The binder covers a face of a bacterial molybdopterin synthase sulfur carrier subunit where several strands present leucine, isoleucine and phenylalanine side chains, alongside charged residues, loops and a stretch of helix. The effects described here are plausible but untested, since structures and outcomes alike are computed rather than measured.

The target sequence is: MINQEITPGFITVEFLGIPKLKAGVPFCKAPAGSLSSIINNLKNRFPKLSQEFLPSPSGKSHVLYSLNGDYFLNDPDTILLDGQQLLIISADAGG

The starting nanobody, the first lead, is: EVQLVESGGGLVQPGRSLTLSCAASGFTVSRVLMTWYRQAPGKQRELVAFIFRGITSYADSVKGRFTISRDNAKNSIYLQMNSLRPEDTALYYCAADLSSYDYDNPYELYWGQGTQVTVSS

Backbone model:
Amino acid sequence: MINQEITPGFITVEFLGIPKLKAGVPFCKAPAGSLSSIINNLKNRFPKLSQEFLPSPSGKSHVLYSLNGDYFLNDPDTILLDGQQLLIISADAGG
Amino acid sequence: EVQLVESGGGLVQPGRSLTLSCAASGFTVSRVLMTWYRQAPGKQRELVAFIFRGITSYADSVKGRFTISRDNAKNSIYLQMNSLRPEDTALYYCAADLSSYDYDNPYELYWGQGTQVTVSS
Repeated sequence: MINQEITPGFITVEFLGIPKLKAGVPFCKAPAGSLSSIINNLKNRFPKLSQEFLPSPSGKSHVLYSLNGDYFLNDPDTILLDGQQLLIISADAGG
Repeated sequence: EVQLVESGGGLVQPGRSLTLSCAASGFTVSRVLMTWYRQAPGKQRELVAFIFRGITSYADSVKGRFTISRDNAKNSIYLQMNSLRPEDTALYYCAADLSSYDYDNPYELYWGQGTQVTVSS
């Protein structure tokens, strides 16, 4: 056998509001894993999004994260599993 | 033509309730991110609540007192404001995110003209 590793799964990322504009697509796939690892993957793939993930001066990021549209995520160590959806939402007034 | 028309503002005593309405035309509210904002004199405009599909979110200052809702048949959203406080005094705006990725639609937030809410003893 080549190896016994579990093949990493994938999540669907959906972008809403300013993240949608910055990403240039309404959704994409990302490797399953911690919220922080998924965010890092997205930063590399969507350079225009990187500023939306930075904390504000108050320590809050510019976006909200929702698992499957069910509840918001606040812990970057939260593990997302194969087949789950991450919504990345910003409704901040830009003007 | 896209239009957002807010209504329901007024002068009320602390502890009372108001319902704001935002009637939309030119697009379908159930398909877009819809948001209530407010701006008090001398302050930056702030998010109050938003709705998208089954997800709602509220600013901490209004959580538990305000409820955003949507009536798809009337193509409208609402803000039910209970237990009003003087610090809720502001001009309230409805906004819509109409950006659509695949159709060269430039990303734009569409705003109504606002409705004034004044909470005063």

At the outset, the binder's CDR2 loop lies across the strands, its CDR3 reaches the region from target Gly17 to Pro26, and its framework meets target Ala91 to Ala93. Each candidate is made from the current lead and compared with it, and only improvements are carried forward.

Following L33F and F50L, the nanobody is predicted to bind less tightly. In the lead, both positions touch target Ala91, and binder Phe50 also covers target Leu64, Phe72 and Ile89. The candidate cannot be placed reliably. Leucine may cover this nonpolar patch less well, but neither mutation is isolated here.

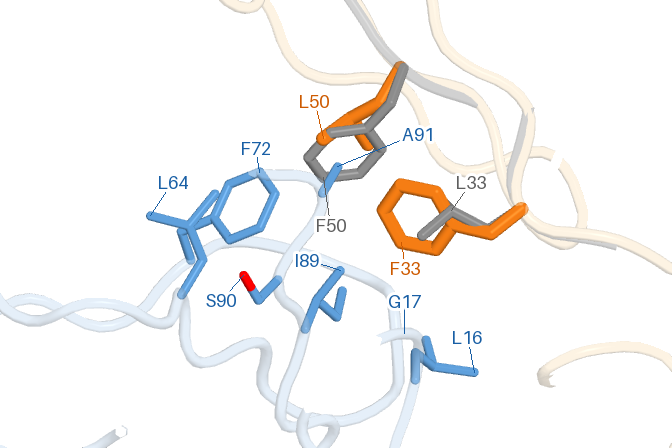
L33F and F50L are laid onto the lead's pose near target Leu64, Phe72, Ile89 and Ala91, with old side chains gray, new ones orange and target residues blue. Each close-up shows one of several predicted models, with close polar atoms joined by dashes; the text goes by what most predictions agree on, which may be fewer bonds.

Under S57D, modeled binding is impaired. Binder Ser57, in CDR2, rests against target Phe72, and the aspartate version has no dependable pose. A carboxylate is probably costly to desolvate beside that ring.

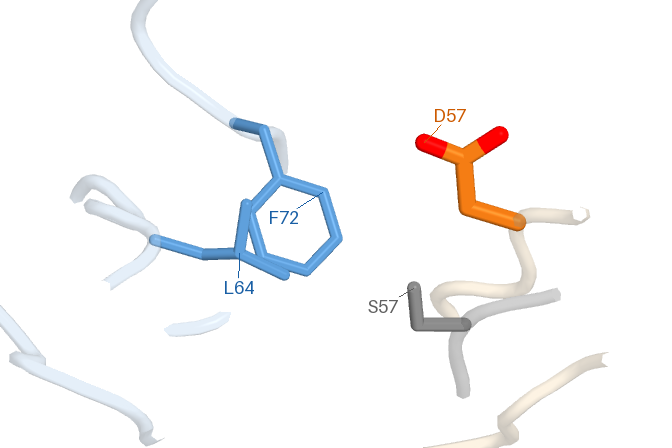
S57D is shown with target Leu64 and Phe72.

The next candidate carries D97Q and Y107K in CDR3, and is computed to be a looser binder. In the lead, Asp97 hydrogen-bonds to the backbone of target Gly17, while binder Tyr107 lies on target Gly17, Ile18 and Leu21. The new geometry is uncertain. Lysine may suit that nonpolar surface poorly, though either mutation could be responsible.

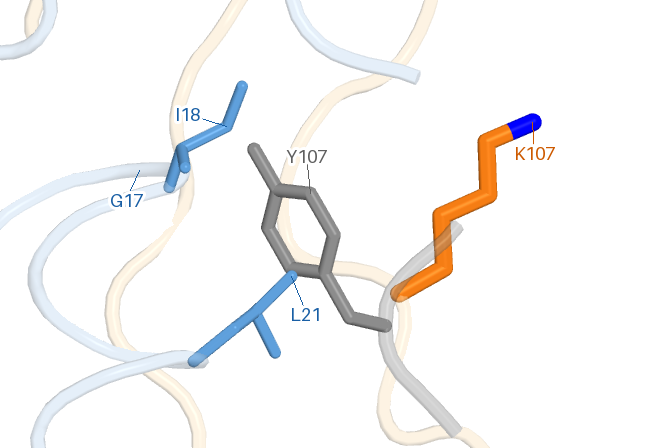
Y107K appears beside target Gly17, Ile18 and Leu21.

For R53D, the prediction is greatly impaired binding. Arg53 in the binder's CDR2 forms a salt bridge with target Glu14. No trustworthy pose emerges for aspartate, but reversing the charge would plausibly turn attraction into repulsion.

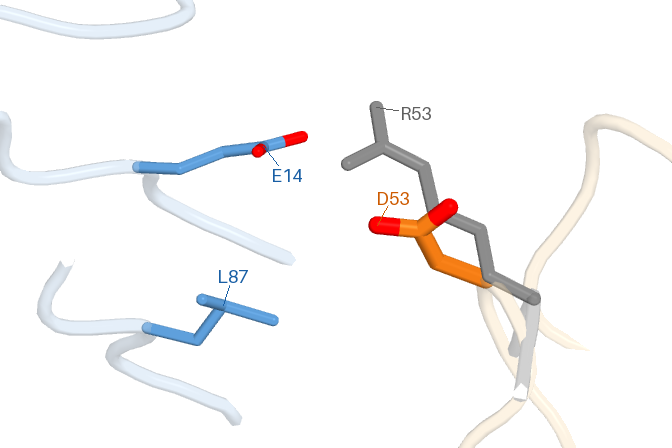
R53D is overlaid on the lead's pose near target Glu14 and Leu87.

Modeling suggests that, with R53H and S57L, the binder loses much of its affinity. Its placement is unresolved, so the effect of leucine beside target Phe72 is unknown. Histidine, shorter than arginine and mostly neutral, is unlikely to sustain the salt bridge to target Glu14.

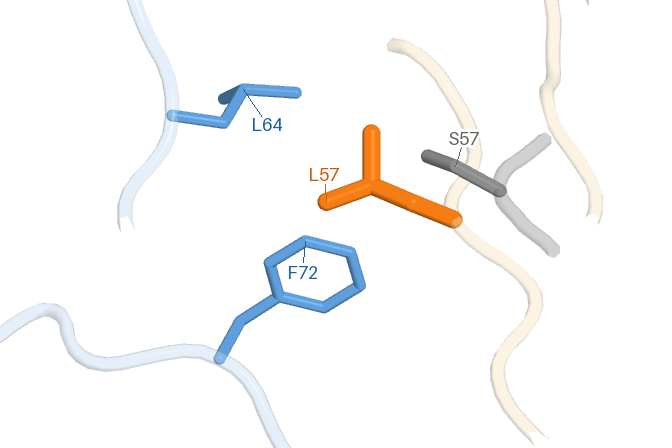
S57L is drawn with target Leu64 and Phe72.

R53Y alone is flagged for a large predicted loss of affinity, again without a reliable pose. Tyrosine offers bulk and a hydroxyl group but no positive charge, which suggests that charge is what matters opposite target Glu14.

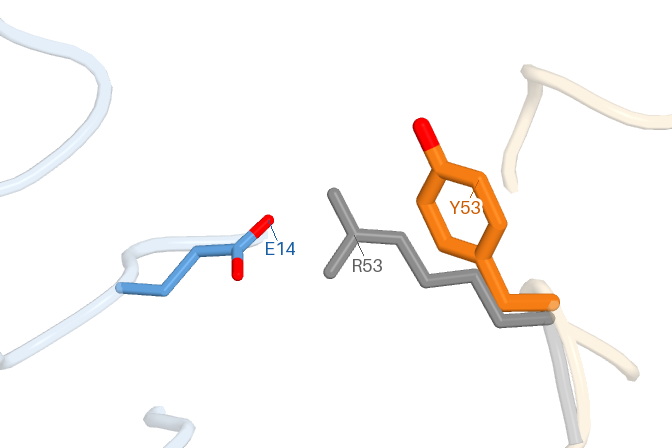
R53Y is superimposed on the lead's pose beside target Glu14.

Following S57W, the nanobody is expected to bind more tightly, and this candidate becomes the current lead. Where serine touches target Phe72, tryptophan reaches target Leu64, and the pose shifts. Binder Gly54 gains a backbone hydrogen bond with target Gly69, and binder Ile55 and Tyr103 meet target Tyr71 and Pro26, respectively. Some packing on target Ala91 and Asp92 is lost. The benefit may owe as much to this repositioning as to the indole ring.

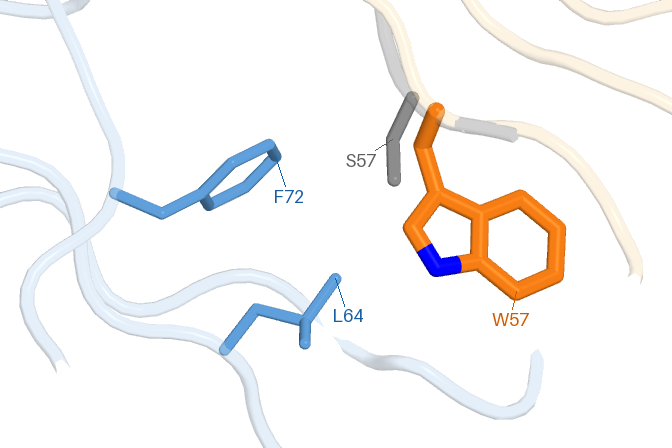
S57W is shown near target Leu64 and Phe72.

Under F50W and I55L, predicted binding is severely impaired. In the lead's CDR2, Phe50 touches target Leu64, while Ile55 lies along target Gly69 to Phe72 and bonds to the glycine's backbone. The candidate finds no convincing position. Crowding by the larger ring is one possible cause, but the pair does not separate the two effects.

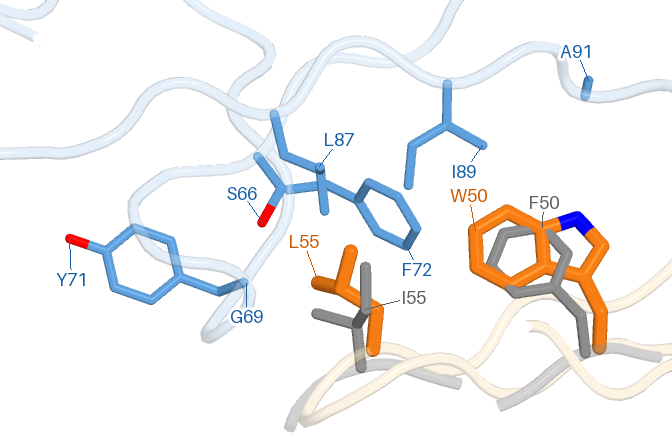
F50W and I55L appear among target Gly69, Tyr71, Phe72 and Ile89.

The candidate bearing G54R is computed to be a tighter binder and becomes the current lead. Arginine keeps the backbone hydrogen bond to target Gly69 and adds contact with target Asp70, whose negative charge probably favors it. Elsewhere, binder Tyr103 gains a hydrogen bond to target Glu14, and binder Tyr107 touches target Leu21.

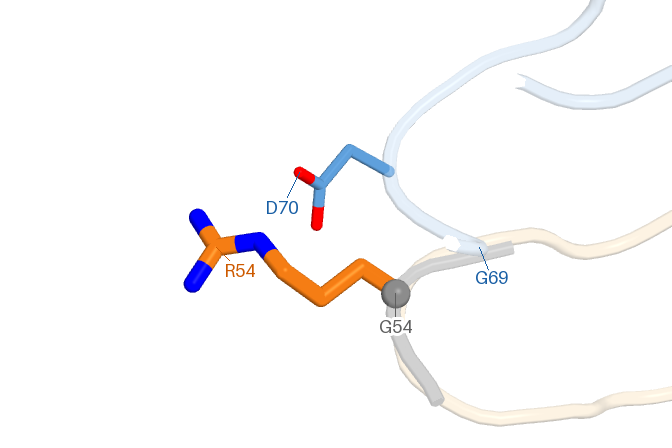
G54R is drawn beside target Gly69 and Asp70.

For F50V with L109I, the model gives much weaker binding. Binder Phe50 now covers target Leu64, Phe72 and Ile89, whereas Leu109 in CDR3 makes no lasting contact. Although the candidate's pose is uncertain, the likelier cause is that valine is too small to cover the patch.

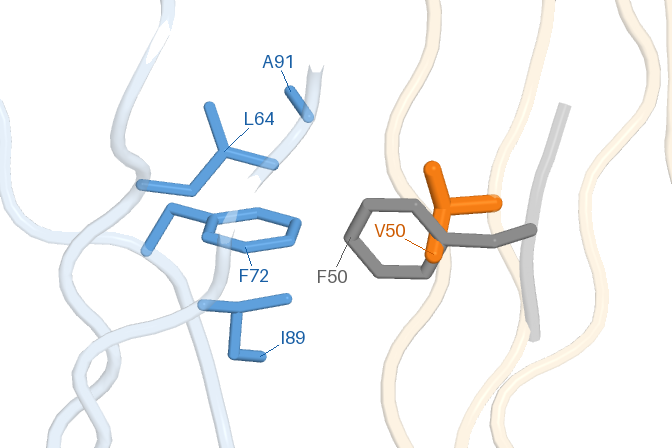
F50V is shown with target Leu64, Phe72, Ile89 and Ala91.

Modeling suggests that, with I55L and N105S, the binder roughly retains its affinity, so the lead stands. Leucine keeps target Gly69, Tyr71 and Phe72 as neighbors and exchanges Asp70 for Ser66. In CDR3, Ser105 loses the backbone hydrogen bond that asparagine makes to target Lys20, while binder Tyr107 picks up target Ile18. This tolerance of leucine points toward F50W as the cause of the earlier loss.

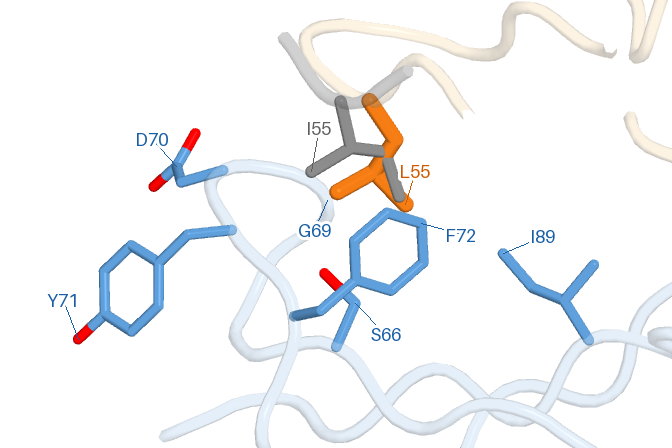
I55L appears with target Ser66, Gly69, Asp70, Tyr71 and Phe72.

L33F with F52Y registers as about neutral for predicted affinity and is not kept. In CDR1, Phe33 settles against target Leu16 and Ile89, which leucine only grazes. In CDR2, Tyr52 preserves the packing on target Leu16 and Leu87 and adds a hydrogen bond to target Glu14. However, binder Tyr103 loses its own bond to that glutamate and binder Trp57 loses a contact with target Phe72, so gains and losses may cancel.

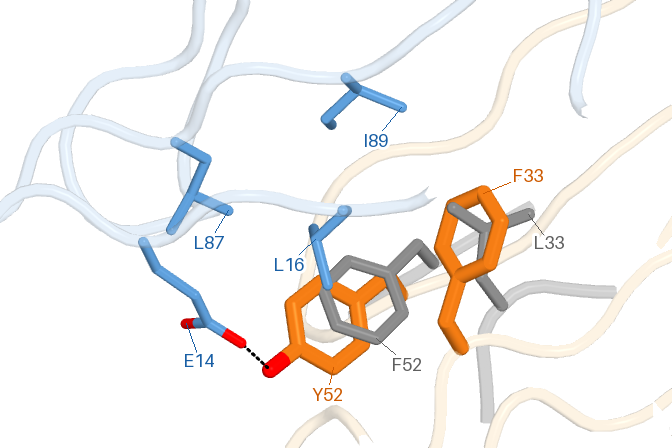
L33F and F52Y are shown with target Glu14, Leu16, Leu87 and Ile89.

Following W57N, the nanobody is expected to bind about as tightly as the current lead, which keeps its tryptophan. Asparagine still touches target Leu64, but both it and binder Phe50 lose target Phe72, while binder Ser99 gains a hydrogen bond to target Lys20. A large ring at position 57 thus seems dispensable in this background.

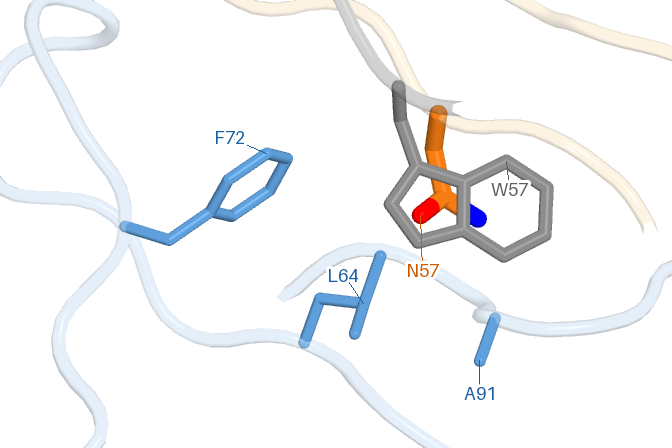
W57N is drawn near target Leu64, Phe72 and Ala91.

Under I55W, computed binding is sharply impaired, and no credible pose remains. Isoleucine fits along target Gly69 to Phe72 and leucine is tolerated there, so the indole probably exceeds the available space.

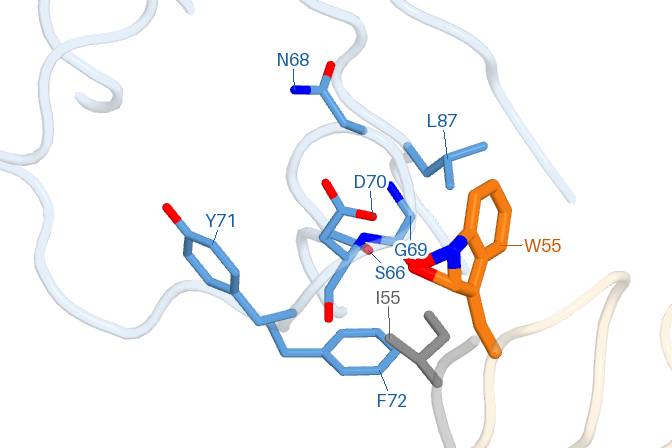
I55W appears among target Ser66, Gly69, Asp70, Tyr71 and Phe72.

Combining R53L and R54Q gives a candidate predicted to be a far looser binder. Binder Gln54 keeps arginine's backbone bond to target Gly69 and its packing on Asp70. Binder Leu53 still touches target Gly69 but loses the salt bridge to Glu14 and a hydrogen bond to Gln85. Binder Tyr103 also leaves target Glu14, Pro26 and Phe27, and new contacts from binder Asp97 and Tyr107 apparently do not compensate. The result fits the other Arg53 replacements, although two charges are removed here.

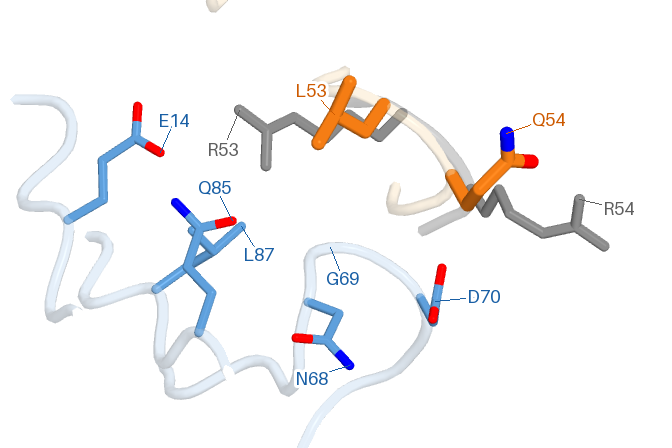
R53L and R54Q are shown with target Glu14, Gly69, Asp70 and Gln85.

For N105L with Y107F, the prediction is improved binding, and this candidate becomes the current lead. Binder Leu105 retains the backbone hydrogen bond to target Lys20, and binder Phe107 lies on target Gly17 and Leu21 as tyrosine does. These unchanged contacts do not explain the gain. Less polar side chains may be easier to bury, but neither mutation can be credited alone.

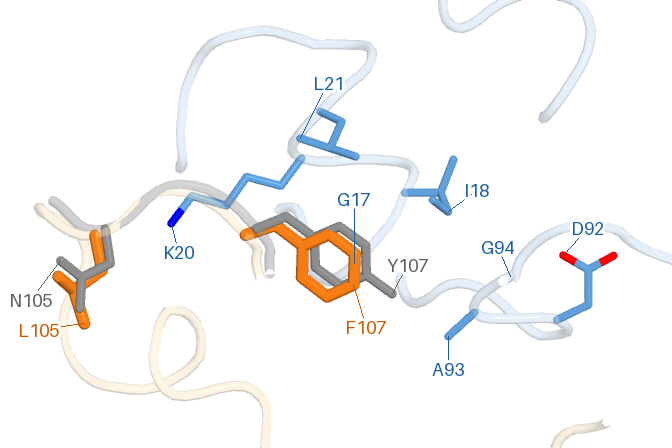
N105L and Y107F appear near target Gly17, Ile18, Lys20 and Leu21.

Modeling suggests that, with S99W, the binder loses affinity, so serine stays. Ser99 in CDR3 nestles against target Lys20 and hydrogen-bonds to it through the backbone, whereas tryptophan only brushes target Lys20 and Pro26. Binder Leu105 loses its bond to that lysine, and binder Tyr103 loses target Glu14 and Phe27. The bulk probably displaces the loop, outweighing gains that include a salt bridge from binder Asp97 to target Lys20.

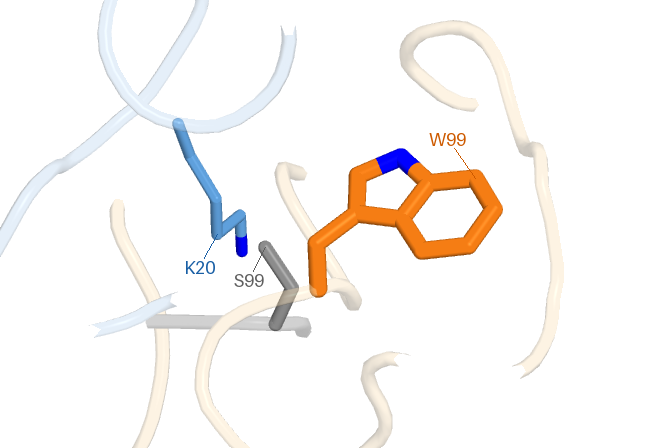
S99W is drawn beside target Lys20.

The best design overall carries G54R, S57W, N105L and Y107F. It is predicted to bind far better than the start, with moderate confidence in the modeled interface.

Its sequence is: EVQLVESGGGLVQPGRSLTLSCAASGFTVSRVLMTWYRQAPGKQRELVAFIFRRITWYADSVKGRFTISRDNAKNSIYLQMNSLRPEDTALYYCAADLSSYDYDLPFELYWGQGTQVTVSS

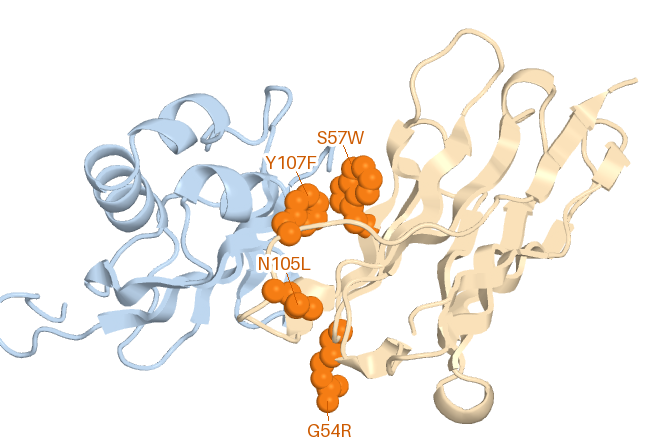
The final complex is shown with the target pale blue, the binder pale orange and the side chains that differ from the start as orange spheres.

Against this target, the predictions favor a CDR2 that combines positive charge with well-sized nonpolar side chains. Binder Arg53 and Arg54 form salt bridges with target Glu14 and Asp70, respectively. Binder Phe50 covers target Leu64, Phe72 and Ile89, and binder Phe52 covers target Leu16 and Leu87. In the same loop, position 55 accepts isoleucine or leucine, and position 57 tryptophan or asparagine.

In CDR3, the predictions favor a small residue at 99 beside target Lys20 and the nonpolar pair Leu105 and Phe107, with binder Tyr103 reaching target Glu14, Pro26 and Phe27. They disfavor removing the binder's charge at 53, placing aspartate at 57, and putting tryptophan at 55 or 99. On the evidence of paired mutations only, they also disfavor replacing Phe50 and combining D97Q with Y107K.